Biochemist: The target is a Streptomyces nucleoside-triphosphatase: MSELALAFCTGNQGKFATAGEHLAPWGIEIEQVPLELDEIQTTSVEEIARHKAHQAFARLHRPLFVEDSGFYIEEFGGWPGPMVKHALEALGPAGLTHLADRTEKRTARFASAAVYVDADGQQHVFADDMRAPGTIAAVPLRGTGQRAWSDLWSVFIPQGADTTLSALPSEEQDRIFAQWRRTSVVAAMGAWLASHLDPHRVKV

The starting binder is a nanobody: QLQLVESGGGLVQAGGSLRLSCTASGSTSKMGWFRQGPGKEREFVAYIWRIGGSTYYADSVKGRFTISRDNAKNTLYLQMNSLKSEDTAVYYCAASGLLSPDDIVWGKGTRVTVSS

Structure prediction before any mutation:
């Protein structure tokens, strides 16, 4: 493929590295373009991503994408949603589990949206409002290794699991991460781009 | 872009002490330390939150290591006491990654060697 690298408009190095991994199966290379983009006040990660994409295209005038994610507690009307960084800074994992004691079902989920903007300024939206359903644990439970870092992983019990993401055996964590990588909104964007930008596809 | 610069690594005898530092280029909510020993995977050591100062330690270092931060200087510290040969590793400063551990921002690392 002789195409230019696709612009990923983010100031977040970690998101850039993660998106690179999610797009690698499609042979799509990305360039980090750190723009400061306004985020509108809404509970919808899709609305935020669309608004960010519009701003970014107005500045770059070339194909690009943006991404936004959030963590939604159903009985809090979706709070914190896109504001999850601020919630964790204020409360920590123990504070979040304590707040969930106010709920009956402790139901939570992740949600994500990616928006690709083509050369004509047309937006293509890839969203998953029920990315990872589950519940909030009664207390934070941590495993070892790199994944012990995530506060959300120390409090989130995926549907069908008997403990938090952080406390699951390494093999189960790796299986879940691999599935998340394959089914992410960025991966869905990558699959769509591969089929629409190279309709004759790579020869076998 | 957030950048993390570690310092303070070196050679120390078993039973000794060492203090690591990590300076961040900007304010961040959570900072911490990981380490990677020879032939091992990178493992969590400790973290501390900016607001409230809540800490968490891996079981292997509890009671021997103390994490702290100076928010005015955007600087993270790890005081390591009663060092053991098993503590020999490259120590990495870490930040971000609130939604996913794949989003962690890493420093370049500082080497700690504990000799017997």
């Amino acid at each position: 493929m002789s195409e230019l690298a696709l612009a990923f408009c983010t100031g977040n190095q970690g998101k850039f590295a993660t998106a690179g991994e999610h797009l690698a199966p499609w042979g799509i290379e990305i360039e980090q373009v750190p723009l400061e983009l306004d985020e509108i006040q809404t509970t919808s990660v899709e609305e935020i991503a669309r608004h960010k994409a519009h701003q970014a295209f107005a500045r770059l005038h070339r194909p690009l994408f943006v991404e936004d994610s959030g963590f939604y507690i159903e009985e809090f009307g979706g709070w914190p949603g896109p504001m999850v960084k601020h919630a964790l800074e204020a409360l920590g994992p123990a504070g979040l589990t304590h707040l969930a004691d106010r709920t009956e079902k402790r139901t939570a989920r992740f949600a994500s949206a990616a928006v690709y903007v083509d050369a004509d300024g047309q937006q293509h939206v890839f969203a998953d409002d029920m990315r990872a359903p589950g519940t909030i644990a009664a207390v934070p439970l941590r495993g070892t290794g790199q994944r012990a870092w995530s506060d959300l992983w120390s409090v989130f019990i995926p549907q069908g699991a008997d403990t938090t993401l952080s406390a699951l055996p390494s093999e189960e964590q790796d299986r879940i991460f691999a599935q998340w990588r394959r089914t992410s909104v960025v991966a869905a964007m990558g699959a769509w781009l591969a089929s629409h930008l190279d309709p004759h596809r790579v020869k076998v | 872009q957030l950048q993390l610069v570690e310092s303070g690594g070196g050679l120390v005898q078993a039973g000794g002490s060492l203090r690591l530092s990590c300076t961040a280029s900007g304010s961040t909510s959570k900072m911490g330390w990981f380490r990677q020993g020879p032939g091992k995977e990178r493992e969590f050591v400790a973290y501390i939150w900016r607001i409230g100062g809540s800490t968490y330690y891996a079981d292997s270092v509890k009671g021997r290591f103390t994490i702290s931060r100076d928010n005015a200087k955007n600087t993270l510290y790890l005081q390591m006491n009663s060092l053991k040969s098993e503590d020999t590793a490259v120590y990495y400063c870490a930040a971000s990654g609130l939604l996913s551990p794949d989003d962690i921002v890493w420093g370049k690392g500082t080497r700690v060697t504990v000799s017997s």

Where is the site?

Structural biologist: It spans three stretches of the target: Asn12 to Gly14, the mostly helical Lys85 to Pro93, and the loop and helix residues from Arg142 to Asp151. Numbering runs sequentially along each chain, without an antibody scheme. Every structure and binding effect here is a computed prediction, not a measurement.

Biochemist: What do Gly32His and Leu98Ala do to the nanobody?

Structural biologist: The start has no reliable placement on the target, so neither old residue has contacts to describe. Computed binding goes down, and the start is kept. The mutant cannot be placed either, which leaves the cause open.

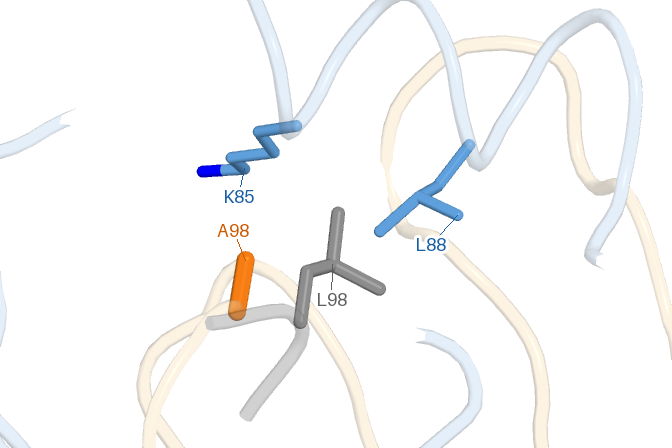
Leu98Ala, with the old side chain gray, the new one orange, and target Lys85 and Leu88 blue. Each close-up shows one of several predicted models, with close polar atoms joined by dashes; some don't hold up in repeat predictions, and the text doesn't count them.

Biochemist: And Tyr47Pro?

Structural biologist: Tyr47's contacts are likewise unknown. This mutant is expected to be a stronger binder and becomes the best design so far. It has a defined pose, but Pro47 only grazes target Trp149, too little to explain the gain.

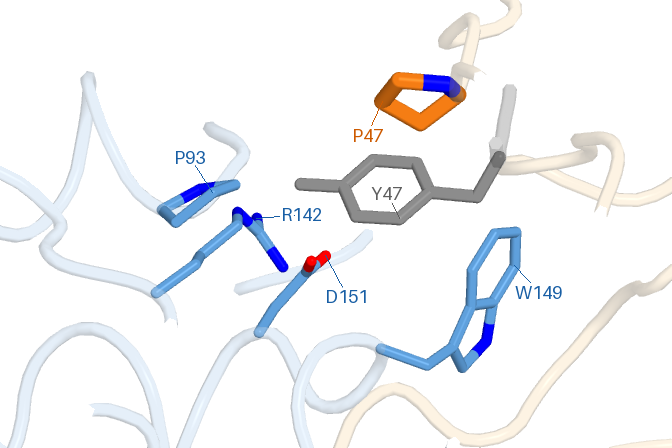
Tyr47Pro beside target Pro93, Arg142, Trp149 and Asp151.

Biochemist: From there, what about Ser29Lys, Pro47Tyr and Ile104Leu?

Structural biologist: Ser29 rests against target Glu89, and Ile104 against target Trp149, which Pro47 brushes. Computed binding goes down sharply, so none is kept. The pose becomes uncertain. Disturbed packing around the tryptophan may contribute, but the three edits cannot be separated.

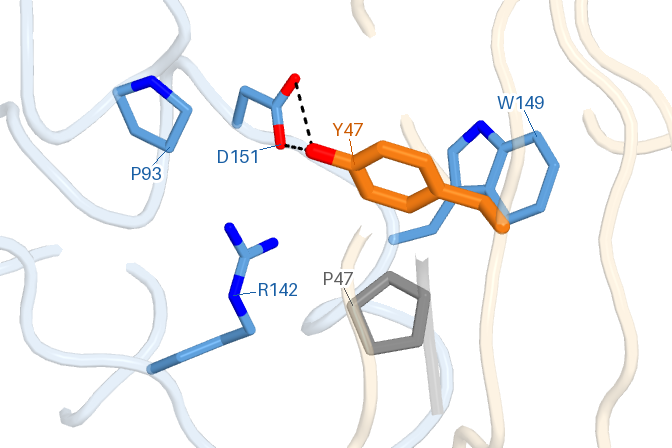
Pro47Tyr with target Pro93, Arg142, Trp149 and Asp151.

Biochemist: How do Ser29Asn and Asp102Tyr fare?

Structural biologist: Ser29 touches target Glu89, while Asp102 meets target Gly14 and hydrogen-bonds to Thr18. The pair is expected to make a weaker binder and is dropped. No dependable pose remains; perhaps a bulky ring fits poorly where the small acid sat, though either edit could be responsible.

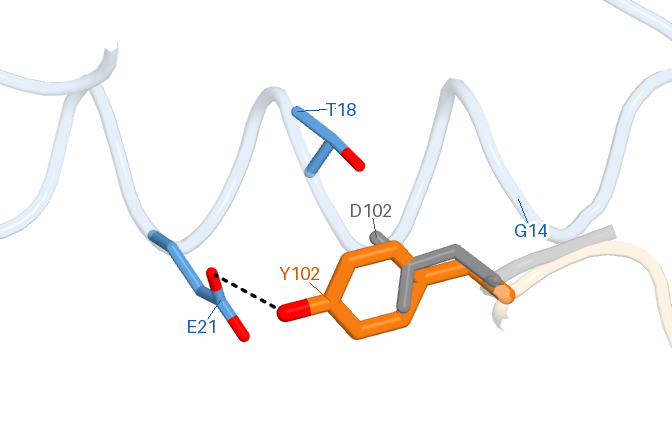
Asp102Tyr near target Gly14, Thr18 and Glu21.

Biochemist: Trp49Leu with Asp103Lys?

Structural biologist: Trp49 lies against target Pro93 and Asp151, hydrogen-bonding to the latter, and Asp103 hydrogen-bonds to target Asn12. Computed binding goes down a long way, and both are discarded. The mutant has no clear placement. Leucine's side chain cannot hydrogen-bond and lysine reverses a charge, so both are plausible causes.

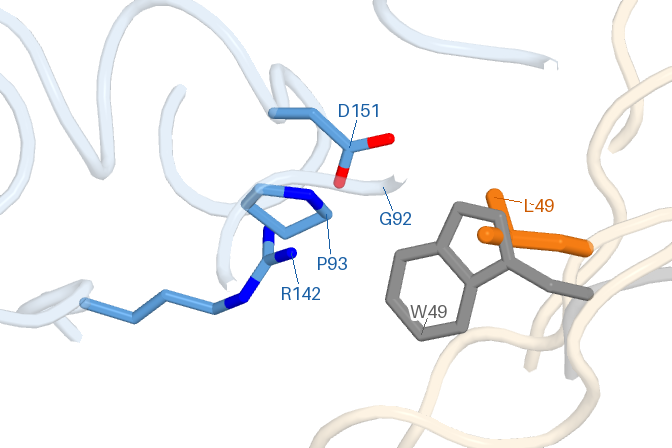
Trp49Leu with target Gly92, Pro93, Arg142 and Asp151.

Biochemist: What does Pro101Ile do?

Structural biologist: Pro101 sits against target Gln146, Arg147 and Trp153. Computed binding is about unchanged, so proline stays. Isoleucine touches the same residues, suggesting that either nonpolar side chain serves. Elsewhere, binder Phe44 gains contacts while binder Leu98 loses some.

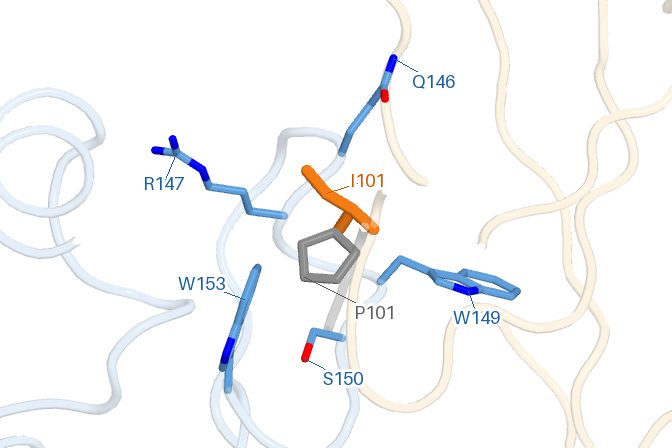
Pro101Ile beside target Gln146, Arg147 and Trp153.

Biochemist: And Lys30Gln?

Structural biologist: Lys30 forms a salt bridge with target Asp151, lies along Trp149 and hydrogen-bonds to its backbone, despite the like charge of target Arg142 nearby. The mutant is expected to be a much weaker binder, so lysine stays. With glutamine there is no trustworthy pose. The charge pairing probably anchors the interface, and a neutral amide cannot replace it.

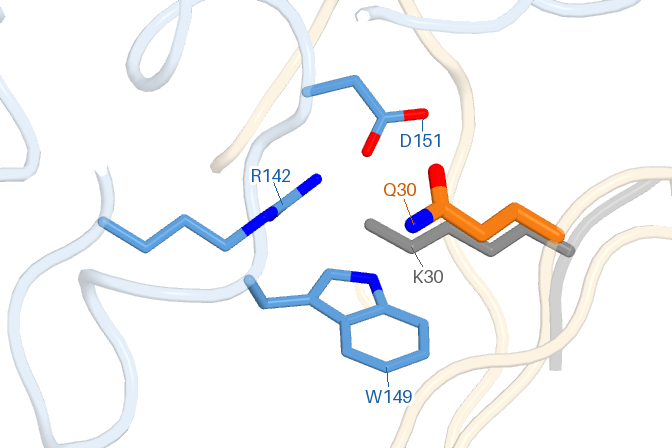
Lys30Gln laid onto the earlier design's pose, with target Arg142, Trp149 and Asp151.

Biochemist: What about Trp49Arg?

Structural biologist: Trp49 still contacts target Pro93 and Asp151. Computed binding goes up, and Arg49 joins Pro47 in the best design so far. Arginine hydrogen-bonds to the backbone of target Leu88 and Glu89, although binder Leu98 loses its contact with Leu88. A long, positive donor probably suits the carbonyl oxygens near that helix's end.

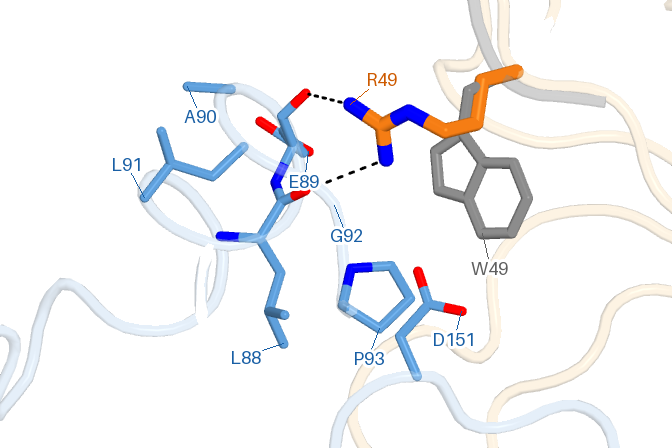
Trp49Arg with target Leu88 through Pro93, and Asp151.

Biochemist: How does Asp103Leu compare?

Structural biologist: Asp103 now only skims target Asn12, Gly14 and Lys15. Computed binding goes down, so aspartate remains. Leucine just reaches target Gln13, and the nanobody shifts, losing contacts that include its Arg49 bond to target Leu88. The acid may help set the orientation despite touching so little.

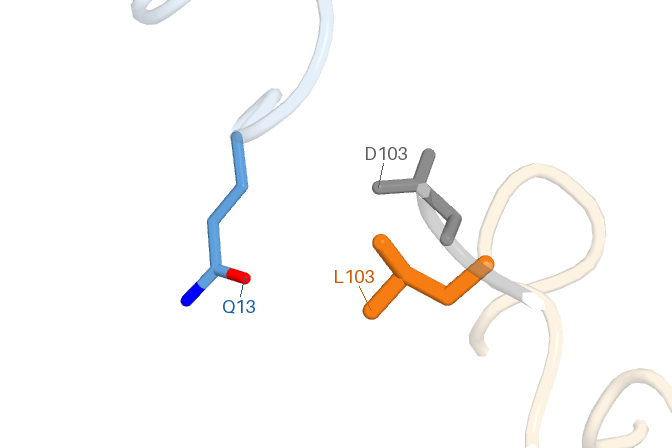
Asp103Leu near target Gln13, with the old binder laid onto the new pose.

Biochemist: And Tyr56Gln?

Structural biologist: Tyr56 leans on target Arg142 and hydrogen-bonds to it. Computed binding holds roughly level, and the edit is not carried forward. Glutamine keeps the hydrogen bond while binder Phe44 picks up packing against that arginine, so the tyrosine ring seems dispensable.

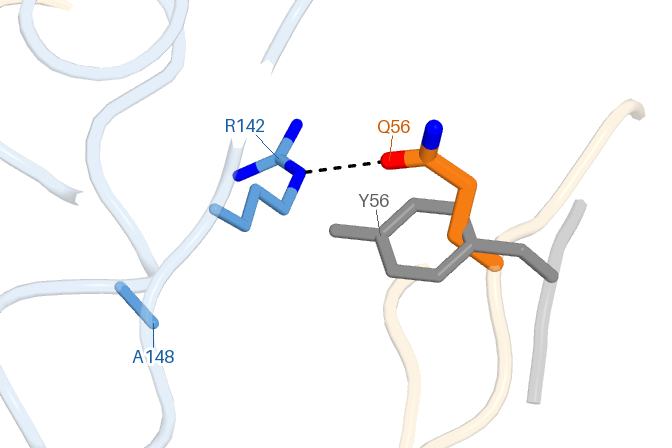
Tyr56Gln beside target Arg142 and Ala148.

Biochemist: What happens with Pro47Tyr and Leu98Ile?

Structural biologist: Pro47 contacts target Trp149. Leu98 touches target Glu89, and its backbone hydrogen-bonds to target Ser150, Asp151 and Leu152. This mutant is expected to be a stronger binder and becomes the best design so far. In a shifted pose, Tyr47 hydrogen-bonds to target Arg142 and Asp151 and presses against Arg142 and Trp149, while Ile98 has no lasting contact. Tyrosine fares worse than proline in the starting design, so its value probably depends on the surrounding residues. Neither edit can take sole credit.

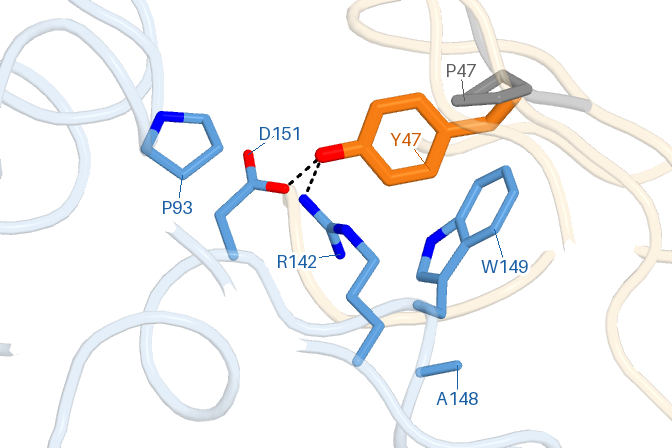
Pro47Tyr among target Arg142, Ala148, Trp149 and Asp151.

Biochemist: Arg49Trp, Tyr56Gln and Gly97Arg together?

Structural biologist: Arg49 bonds to the target backbone at Leu88 and Glu89 and touches Gly92. Tyr56 meets target Pro93 and Arg142, and Gly97 has no regular partner. Computed binding goes down, and the set is dropped. Trp49 touches target Glu89 and bonds to Asp151, Gln56 adds a bond to target Arg142, and Arg97 reaches target Gln13. Binder Lys30 loses its salt bridge. The earlier single edit at 49 makes removing that arginine the likeliest cause.

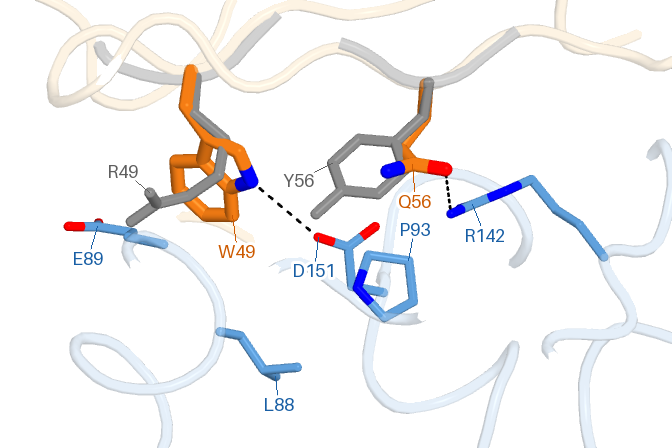
Arg49Trp and Tyr56Gln with target Leu88, Glu89, Pro93, Arg142 and Asp151, the old binder laid onto the new pose.

Biochemist: What about Ile51Arg, Tyr56Leu and Pro101Ala?

Structural biologist: Ile51 contacts target Glu89, Tyr56 target Pro93 and Arg142, and Pro101 now target Lys85. A far weaker binder is expected, so none is kept. The pose moves: Arg51 finds no stable partner, Leu56 touches target Arg142, and Ala101 meets target Gln146 and Arg147. Binder Ser29 and Arg50 lose their hydrogen bond and salt bridge to target Glu89, which may explain the drop without singling out an edit.

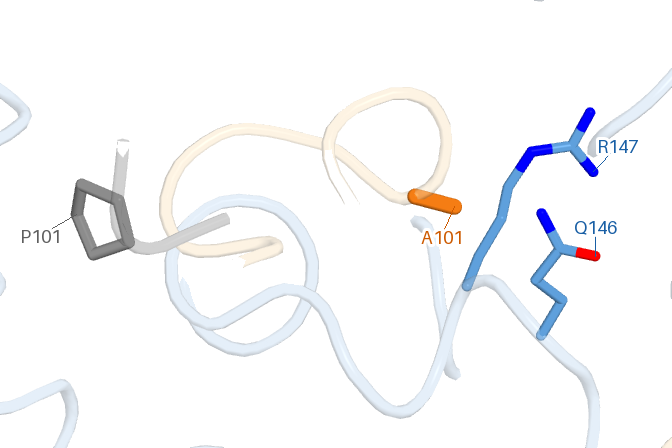
Pro101Ala near target Gln146 and Arg147, with the old binder laid onto the new pose.

Biochemist: And Tyr56Gln, Gly97Arg and Ile98Leu?

Structural biologist: Tyr56 rests on target Pro93 and Arg142, while Gly97 and Ile98 make no consistent contact. Computed binding goes up, and all three are carried forward. Gln56 touches target Arg142, Arg97 has no steady partner, and Leu98 grazes target Glu89. The benefit may be indirect, since binder Leu99 gains packing against target His86 and Glu89, and binder Tyr47 against target Asp151.

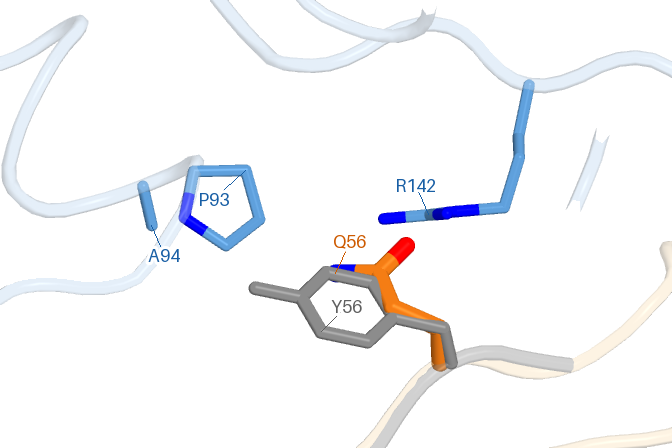
Tyr56Gln with target Pro93, Ala94 and Arg142.

Biochemist: How about Ser29Asn with Leu98Thr?

Structural biologist: Ser29 hydrogen-bonds to target Glu89, which Leu98 brushes. With this pair computed binding goes down, and neither is kept. Asn29 retains the bond, and Thr98 has no persistent contact. Binder Arg49 gains a salt bridge to target Asp151 as binder Lys30 loses its own, and binder Tyr47 loses its bond to target Arg142. That rearrangement may be the cost.

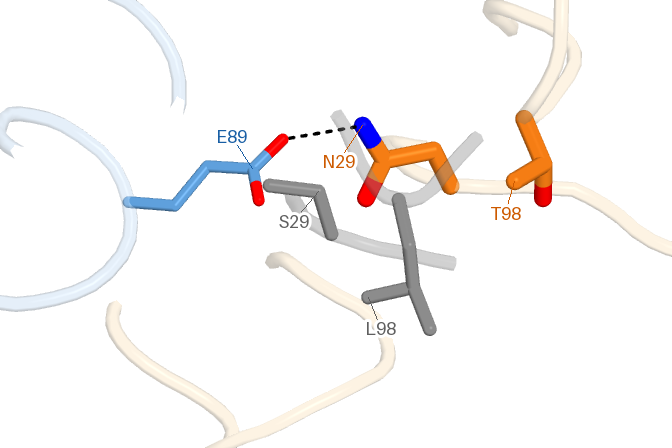
Ser29Asn and Leu98Thr beside target Glu89.

Biochemist: Which design ranks best overall?

Structural biologist: The one differing from the start by Trp49Arg, Tyr56Gln and Gly97Arg: QLQLVESGGGLVQAGGSLRLSCTASGSTSKMGWFRQGPGKEREFVAYIRRIGGSTQYADSVKGRFTISRDNAKNTLYLQMNSLKSEDTAVYYCAASRLLSPDDIVWGKGTRVTVSS

It is expected to be a much stronger binder than the start, though its modelled interface is only moderately confident.

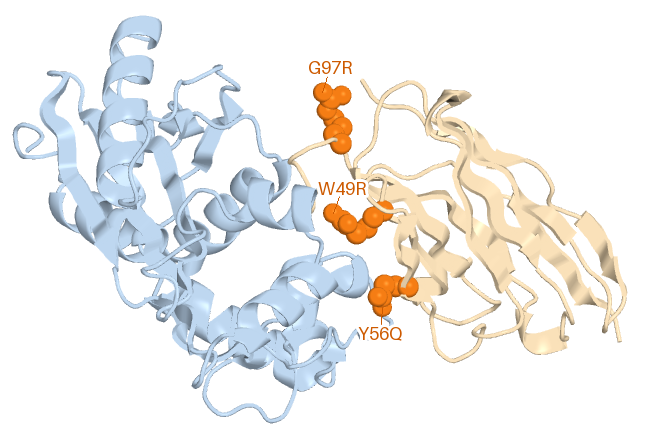
The final complex, target pale blue and binder pale orange, with side chains that differ from the start as orange spheres.

Biochemist: So what does this target want from a binder?

Structural biologist: The predictions favor two positive side chains, each supported by a single edit: Lys30 to pair with target Asp151, and Arg49 to bond to the target backbone at Leu88 and Glu89. They also favor nonpolar cover for target Trp149, supplied by binder Phe34, Tyr47, Ala94 and Ile104, though tyrosine's value depends on context. Target Glu89 takes polar partners in binder Ser29 and Arg50, with binder Leu99 packed alongside, while binder Phe44 lies along the target loop at Thr144. Those roles rest mainly on modelled contacts.

Binder position 56 accepts tyrosine or glutamine, and 101 accepts proline or isoleucine in the earlier pose. The predictions disfavor neutralizing binder Lys30, replacing its Asp103 with leucine, and combinations of edits that cost the Lys30 salt bridge or the polar bonds to target Glu89.